Nanobody variants against the bacterial UPF0250 protein PG1C_00135

The target was PG1C_00135, a small bacterial protein of the UPF0250 family. Its binding site spanned exposed beta strands, an adjoining loop and one side of a helix, mixing hydrophobic patches with charged side chains.

Target sequence: MDKPTLIDFPCDFPLKIMGAHADDFAQTIASVVIKHAPEFDAATMTMRPSRAGNYLALTCTVRATSQTQLDALYLELGAHPMVKVVL

Starting nanobody, 119 residues: EVQLVESGGGLVQAGGSLRLSCAASGFTVSSYAMYWYRQAPGKQRVVVASIFPGGYIGYSNSVKGRFTISRDNAKNTVYLQMNSLKPEDTAVYYCARFLLEDGEFSEHWGQGTQVTVSS

The predicted pose of the binder on its target:
């Protein structure tokens, strides 16, 4: 590891993912999360539309086990065409 | 009001280093997700690095190992240390803050600072 982390693993790590309002947004993002965190229970994901309704915000709490796992997850989410931003 | 001001860009030879600064006002940088983006000529603005209130720091694969994001809470400033620069790093670099509060999304961007890496 060429940089330190402030995160003590393992932990329950909340991810907030924001994207344009689309019918398949939640299920598509849940699939990405499960790919990197196979024990993630998609039934625990919350979804909230923005006030104007143009965006959906998802909260996925994952069992984070390493910096490498989080790096891969954040990279895939941040590059995903449906994702506006990870918060 | 929220303002972000980038500085530190310039012309540098390949293999060189630059340190970008993003001075923030109107909010505390340690309380929000802060991002560095870059936009190469004719390309979309893409994420380079991020720093989160919970301590997570992320990098795109193209800069991992060469760039380091950090913040100085006393100066309310986010930095991007860029080492081993390559011509493909040539871009305008932007600092950004994103906020989701009470269902309201907002984004704040700085004006950008040009980085040009010559071969």
């Amino acid at each position: 590891m060429d940089k330190p982390t402030l995160i003590d693993f393992p932990c329950d790590f909340p991810l907030k993912i924001m994207g344009a309002h689309a019918d398949d947004f939640a299920q598509t993002i849940a699939s990405v999360v499960i790919k990197h965190a196979p024990e993630f229970d998609a039934a625990t994901m919350t979804m909230r539309p923005s006030r104007a309704g143009n965006y959906l915000a998802l909260t996925c709490t994952v069992r984070a086990t390493s910096q490498t796992q989080l790096d891969a997850l954040y990279l895939e989410l941040g590059a995903h065409p449906m994702v506006k931003v990870v918060l | 009001e929220v303002q972000l001001v980038e500085s530190g860009g310039g012309l540098v030879q390949a293999g060189g280093s630059l340190r970008l600064s993003c001075a923030a006002s109107g909010f505390t940088v340690s309380s929000y997700a802060m991002y560095w983006y870059r936009q190469a000529p004719g390309k979309q603005r893409v994420v380079v690095a991020s720093i989160f209130p919970g301590g997570y720091i992320g990098y795109s694969n193209s800069v991992k190992g060469r760039f380091t994001i950090s913040r100085d809470n006393a100066k309310n400033t986010v930095y991007l240390q860029m080492n081993s620069l390559k011509p493909e790093d040539t871009a305008v670099y932007y600092c950004a803050r994103f906020l989701l509060e009470d269902g309201e999304f907002s984004e704040h961007w700085g004006q950008g600072t040009q980085v040009t890496v010559s071969s």

Residues are numbered sequentially along each chain, without an antibody numbering scheme. All structures and binding outcomes here were computed, and none was measured.

In the starting model, the nanobody used all three of its binding loops, or CDRs. Tyr35 of CDR1 hydrogen-bonded to the backbone of target Val86, while Phe52 and Tyr56 of CDR2 met the helix around target Tyr74. In CDR3, Phe98, Leu100 and Phe105 together covered target Met18 and Val85, and Glu104 and Glu107 formed salt bridges with target Arg51 and Lys84, respectively. Each step edited the best nanobody so far, called the incumbent.

Step 1 changed Phe52 to Tyr and Glu107 to Asp, and the variant was predicted to bind worse. Phe52 had rested against target Tyr74, Val86 and Leu87, and Glu107 had paired with target Lys84. The shorter aspartate may have struggled to reach that lysine, but the variant could not be placed reliably enough to tell.

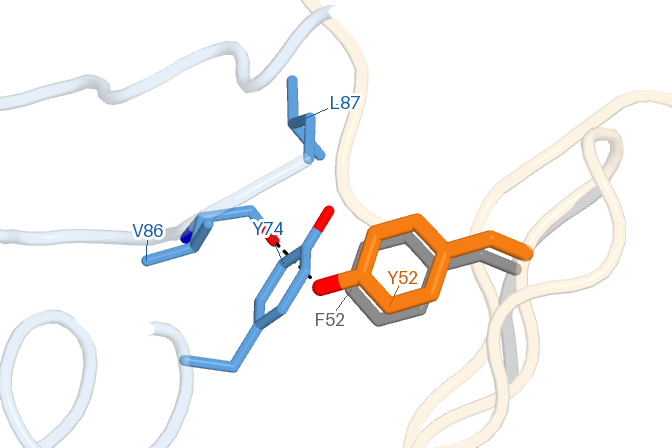
Phe52 to Tyr near target Tyr74, Val86 and Leu87, with the old side chain gray, the new one orange and target residues blue. Here and below, any dashes link polar atoms that lie close in one sampled model; a bond that most other predictions lack is treated as absent in the text.

Step 2 changed Tyr35 to Pro and Phe98 to Asn, leaving predicted binding about the same. Both positions lost their packing against target Val85, and proline could not replace the tyrosine's hydrogen bond. The nanobody shifted, bringing its Leu100 to target Lys16 and its Tyr56 to target Gln67, which may have offset the losses. The incumbent stayed.

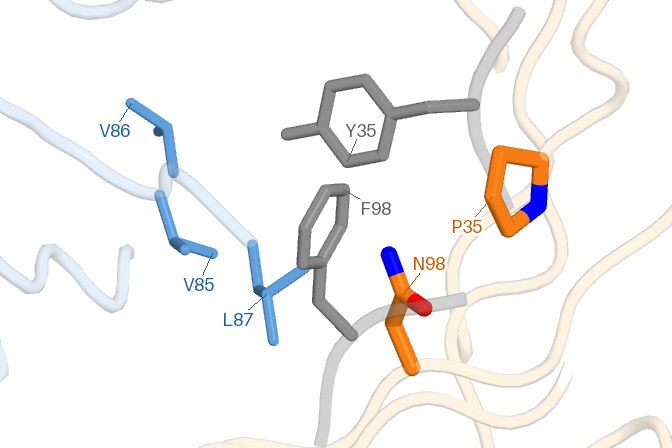
Tyr35 to Pro and Phe98 to Asn near target Val85, Val86 and Leu87.

Step 3, Phe98 to Arg with Gly103 to Gln, was predicted to destabilize the complex greatly. Phe98 had covered target Val85, and Gly103 had shared a backbone hydrogen bond with target Arg51. A charged arginine plausibly suited the nonpolar valine poorly, although no dependable structure emerged to show this.

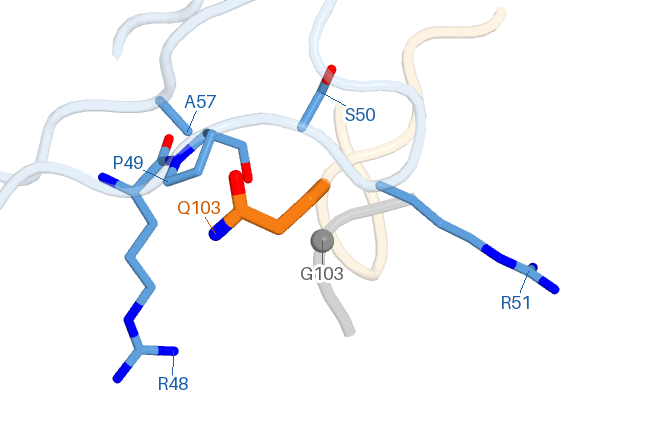
Gly103 to Gln near target Pro49, Ser50 and Arg51.

Step 4 changed Gly58 to Leu and Leu100 to Trp, and the modelled interaction got much stronger. Gly58 had made no lasting contact, whereas leucine lay against Asp71, Tyr74 and Leu75 of the target helix. Trp100 kept the old contacts with target Met18 and Ala57, and its broad ring also reached Lys16, Arg48, Pro49 and Ser50. A few contacts elsewhere were lost, but both edits appeared to fill unused space, and either could have driven the gain. This variant became the incumbent.

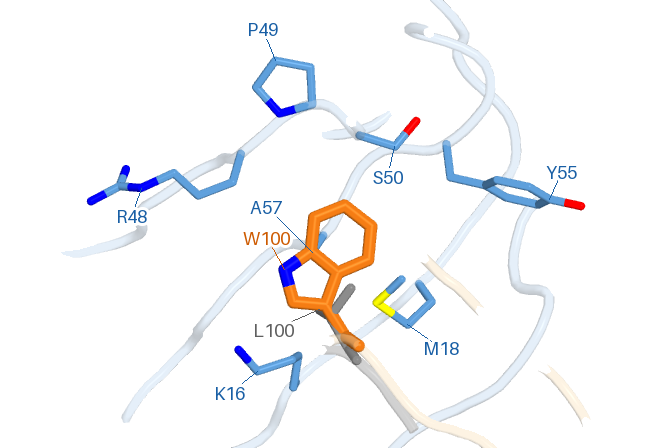
Leu100 to Trp near target Lys16, Met18, Arg48, Pro49, Ser50 and Ala57.

Step 5 changed Tyr56 to Asn and Leu58 to Ile, weakening the modelled interaction. Tyr56 had touched target Ile7, Gln67, Leu70 and Tyr74 and hydrogen-bonded to Asp71, while the small asparagine reached only Ile7. Ile58 also lost target Leu75. Reduced coverage of the helix was the likely cost.

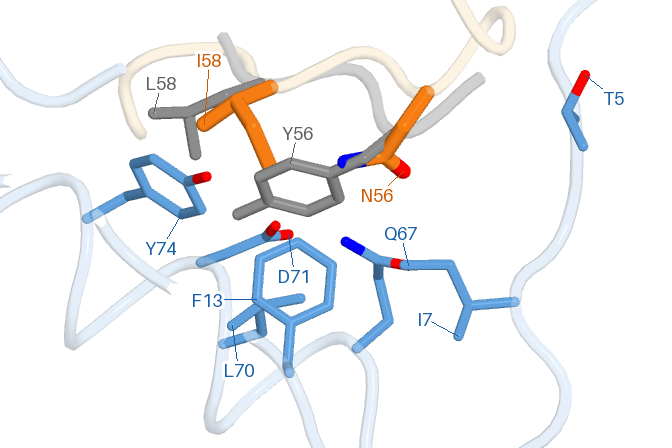
Tyr56 to Asn and Leu58 to Ile near target Ile7, Leu70, Asp71 and Tyr74.

Step 6, Leu58 to Val with Gly103 to Asp, left the modelled interaction essentially unchanged. Valine held target Tyr74 and Leu75 but lost Asp71. Asp103 kept the backbone bond to target Arg51 and added a salt bridge to Arg48. Loss and gain may have cancelled, or both may have been minor. Neither edit was carried forward.

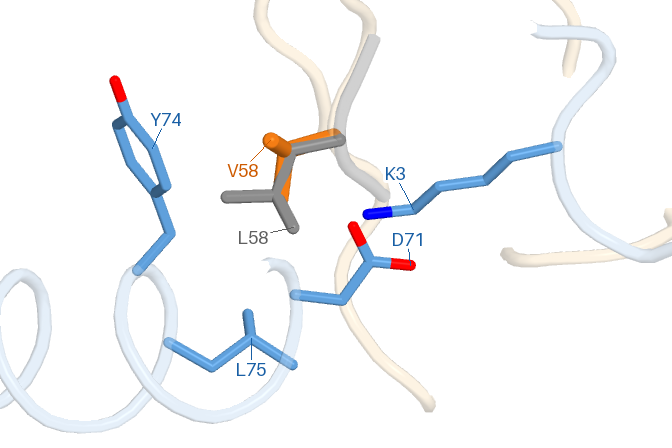
Leu58 to Val near target Asp71, Tyr74 and Leu75.

Step 7 changed Phe52 to Tyr and Gly54 to Asn, and the result was predicted to bind better. Tyr52 preserved the ring's packing against target Tyr74 and Leu87 and added a hydrogen bond to the Val86 backbone. Asn54 only grazed target Phe13, so the new hydroxyl offered the clearer explanation, though it was not tested alone. Both edits entered the incumbent. In hindsight, Asp107 looked the likelier problem in step 1, although the surrounding sequence had since changed.

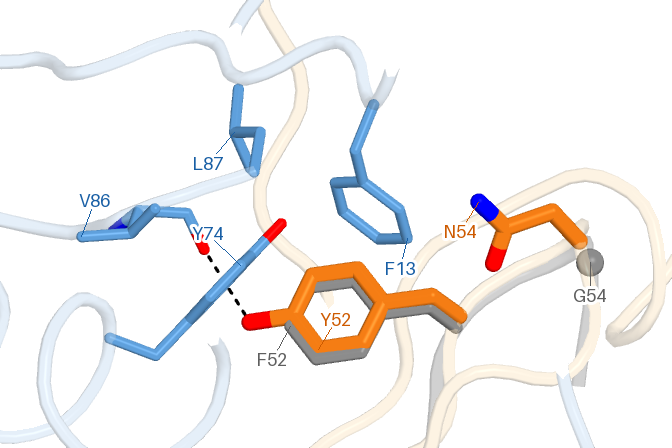
Phe52 to Tyr and Gly54 to Asn near target Phe13, Tyr74, Val86 and Leu87.

Step 8 changed Tyr56 to Phe and Phe98 to Leu, and the modelled interaction got far weaker. Phenylalanine lacked the hydroxyl available to Tyr56 for hydrogen bonding with target Asp71, and leucine offered target Val85 a smaller surface than the old ring. Either could have mattered, as the new binding geometry was uncertain.

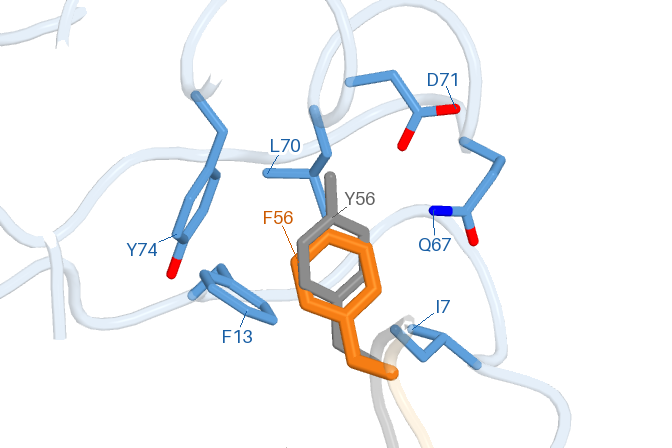
Tyr56 to Phe near target Ile7, Phe13, Leu70, Asp71 and Tyr74.

Step 9, Leu58 to Lys with Phe98 to Trp, was predicted to destabilize the complex severely. No trustworthy arrangement was found. Lysine might have paired with target Asp71, but it also put a charge where leucine had covered Tyr74 and Leu75. Tryptophan may have been too bulky beside target Val85.

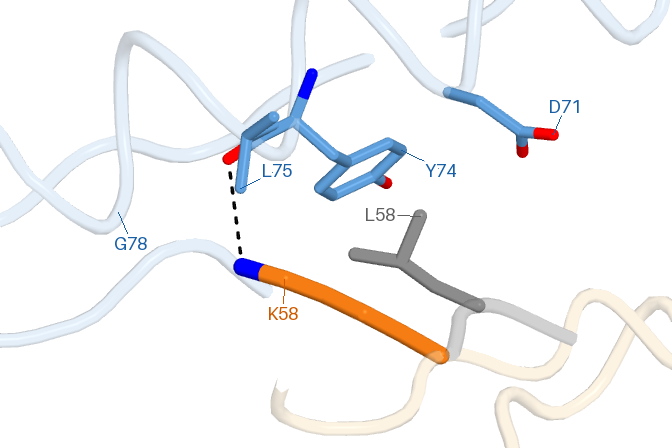
Leu58 to Lys near target Asp71, Tyr74, Leu75 and Gly78.

Step 10 changed Ile57 to Thr and Phe105 to Glu, giving a variant predicted to bind much worse. Ile57 had only brushed the target, whereas Phe105 had nestled among target Met18, Tyr55, Lys84 and Val85. Exchanging that ring for a carboxylate seemed the larger disturbance, though the new contacts could not be established.

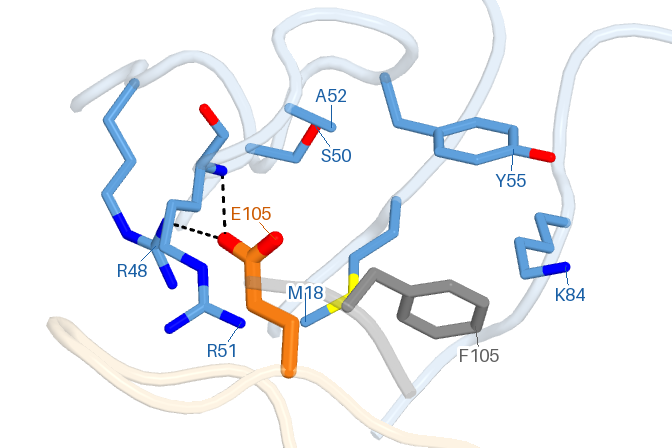
Phe105 to Glu near target Met18, Tyr55 and Lys84.

Step 11 changed Ile57 to Tyr and Trp100 to Ile, and the modelled interaction weakened sharply. Ile100 touched only target Met18 and Leu87, giving up the tryptophan's reach across Lys16, Ala57 and Arg48 through Ser50. Tyr57 gained a backbone hydrogen bond to target Gln67, apparently too little to compensate. Together with step 4, this suggested that position 100 benefited from a broad ring.

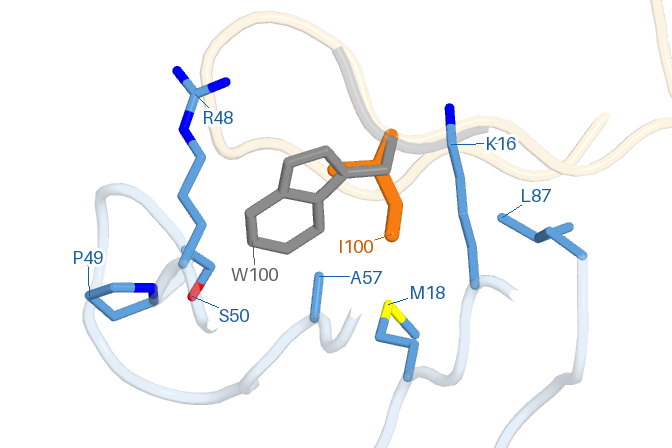
Trp100 to Ile near target Lys16, Met18, Ser50, Ala57 and Leu87.

Step 12, Tyr56 to Val with Ile57 to Arg, produced a variant predicted to bind far worse. Its placement was unreliable, leaving the arginine's role unknown. Valine, however, was probably too short to span target Ile7, Phe13, Leu70 and Tyr74 as the tyrosine had, and its side chain could not hydrogen-bond to Asp71.

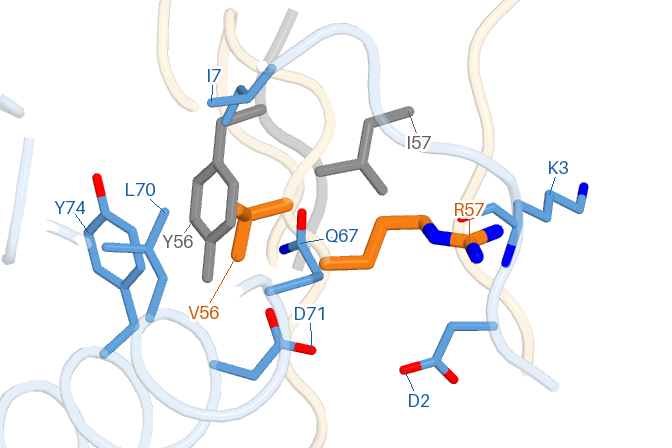
Tyr56 to Val and Ile57 to Arg near target Ile7, Gln67, Leu70, Asp71 and Tyr74.

Step 13, Leu99 to Ser with Gly103 to Gln, was predicted to stabilize the complex. Gln103 retained the backbone bond to target Arg51 and added a hydrogen bond to the Pro49 backbone, a good use for a long amide side chain. Ser99 skimmed target Leu87, where leucine had made no steady contact. Elsewhere, binder Ile57, Arg71 and Tyr79 engaged target Pro4, Asp2 and Met1, respectively, while binder Glu104 lost its salt bridge and Trp100 left target Pro49. The gain could not be assigned to one edit, and both joined the incumbent. Gln103 being accommodated here also pointed toward Arg98 as the difficulty in step 3.

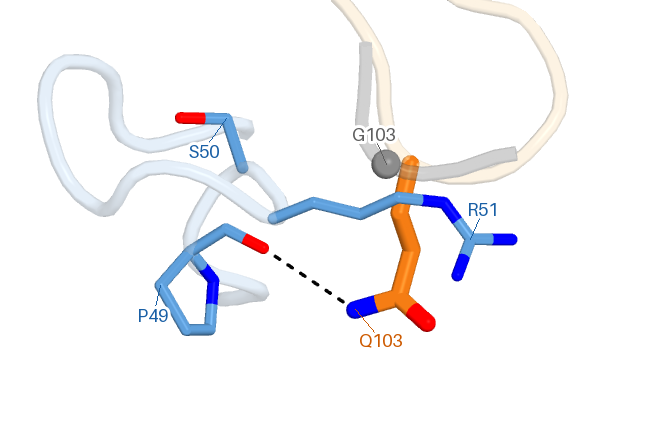
Gly103 to Gln near target Pro49, Ser50 and Arg51.

Step 14 returned Leu58 to Gly and Ser99 to Leu, and the modelled interaction became much weaker. Glycine gave up the packing against target Asp71, Tyr74 and Leu75. The binder's framework also lost its backbone bond to target Asp2 and its contact with Met1, although the Glu104 salt bridge returned. This supported a role for Leu58 without separating it from Ser99.

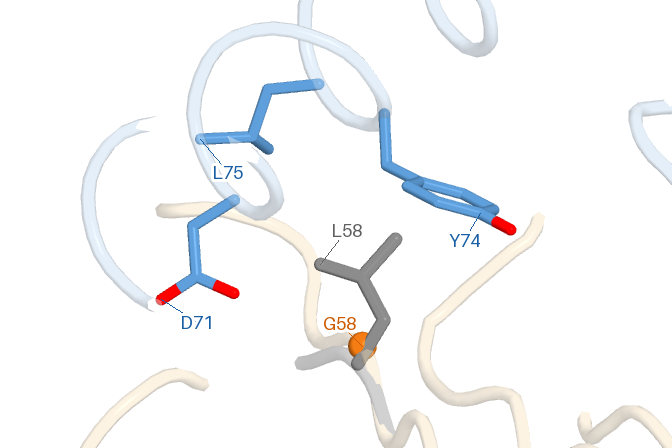
Leu58 to Gly near target Asp71, Tyr74 and Leu75.

Step 15 changed Phe98 to Tyr and Gln103 to Gly, and the variant was predicted to bind worse. Tyr98 kept target Val85 and added Lys84, but Gly103 lost the hydrogen bond to target Pro49. That loss, or the cost of burying a new hydroxyl, may have outweighed the extra packing.

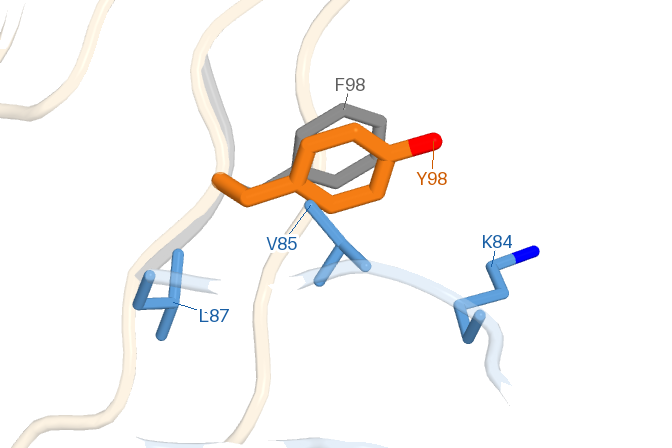
Phe98 to Tyr near target Lys84, Val85 and Leu87.

Step 16, Gly55 to Tyr with Phe105 to Glu, was predicted to destabilize the complex. The binder's new tyrosine found no steady partner. Glu105 still touched target Met18 and Tyr55 but lost Lys84 and Val85, forming no salt bridge with the lysine. As in step 10, this largely nonpolar patch appeared to prefer a ring to an acid.

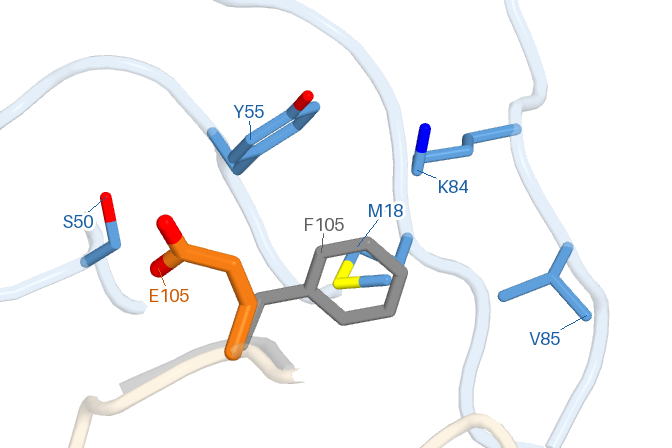
Phe105 to Glu near target Met18, Tyr55, Lys84 and Val85.

Step 17 changed Asn54 to Arg and Tyr56 to Trp, and the modelled interaction got weaker. Arg54 reached target Leu6. Trp56 traded target Ile7 for Gln67 and still hydrogen-bonded to the Asp71 side chain, but no longer to its backbone. Nearby, binder Leu58 lost target Leu75, and binder Lys64 lost a salt bridge to Asp71. The larger ring may have disturbed the fit along the helix.

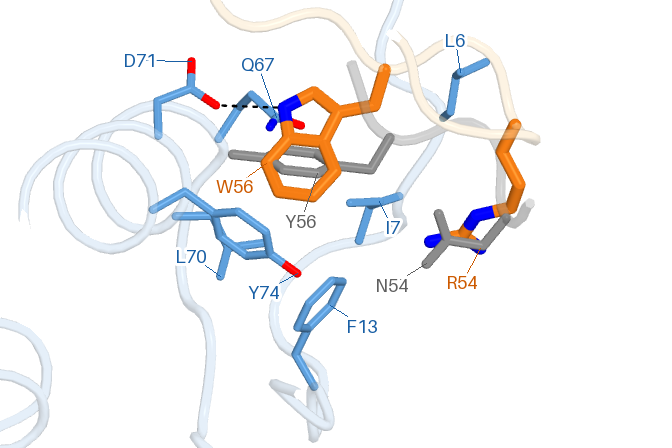
Tyr56 to Trp and Asn54 to Arg near target Leu6, Ile7, Gln67, Asp71 and Tyr74.

Step 18 changed Tyr52 to Glu and Ser99 to Asn, and the result was predicted to bind worse. Glu52 made only glancing contact with target Tyr74, Val86 and Leu87, losing both the tyrosine's packing and its hydrogen bond. Asn99, like serine, hardly met target Leu87, so the missing ring was the likelier cause.

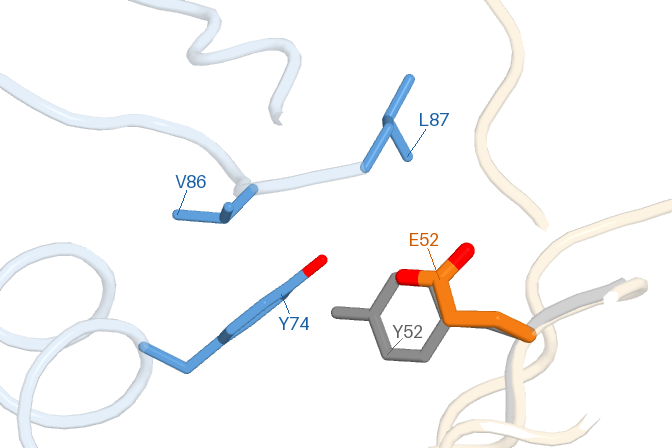
Tyr52 to Glu near target Tyr74, Val86 and Leu87.

The best design overall was the incumbent from step 13, which had a confidently modelled interface and was predicted to bind far better than the start. It carried Phe52 to Tyr, Gly54 to Asn, Gly58 to Leu, Leu99 to Ser, Leu100 to Trp and Gly103 to Gln.

Final sequence: EVQLVESGGGLVQAGGSLRLSCAASGFTVSSYAMYWYRQAPGKQRVVVASIYPNGYILYSNSVKGRFTISRDNAKNTVYLQMNSLKPEDTAVYYCARFSWEDQEFSEHWGQGTQVTVSS

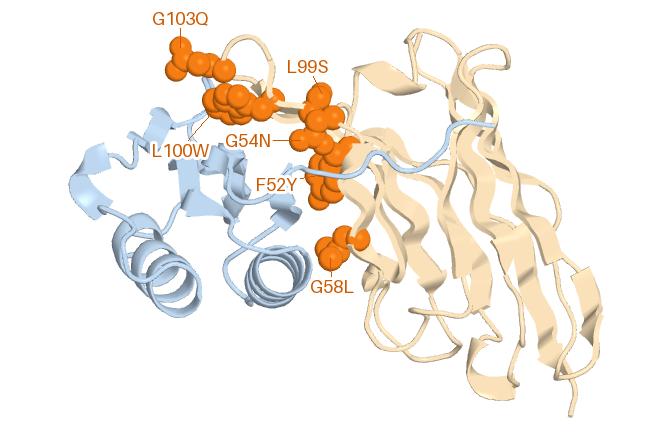
The whole final complex, with the target pale blue, the binder pale orange and side chains that differ from the start as orange spheres.

Against the target helix and neighboring strand, the predictions favored a binder that combined ring packing with hydrogen bonds: Tyr52 reaching the backbone of target Val86, and Tyr56 reaching target Asp71. Beside them they favored a nonpolar side chain at position 58 over target Tyr74 and Leu75, with leucine best supported and valine tolerated alongside Asp103. Across the strands, they favored broad aromatics, with Trp100 and Phe105 over target Met18 and Phe98 on Val85. At the edges, the preferred design had Gln103 bonding to the target backbone and Glu107 paired with target Lys84.

The predictions disfavored variants with charged residues at binder positions 52, 58, 98 or 105, glycine at 58, a smaller aliphatic residue at 100, or any tested replacement for Tyr56. Because edits always came in pairs, each of these preferences remained an inference, strongest where several steps agreed.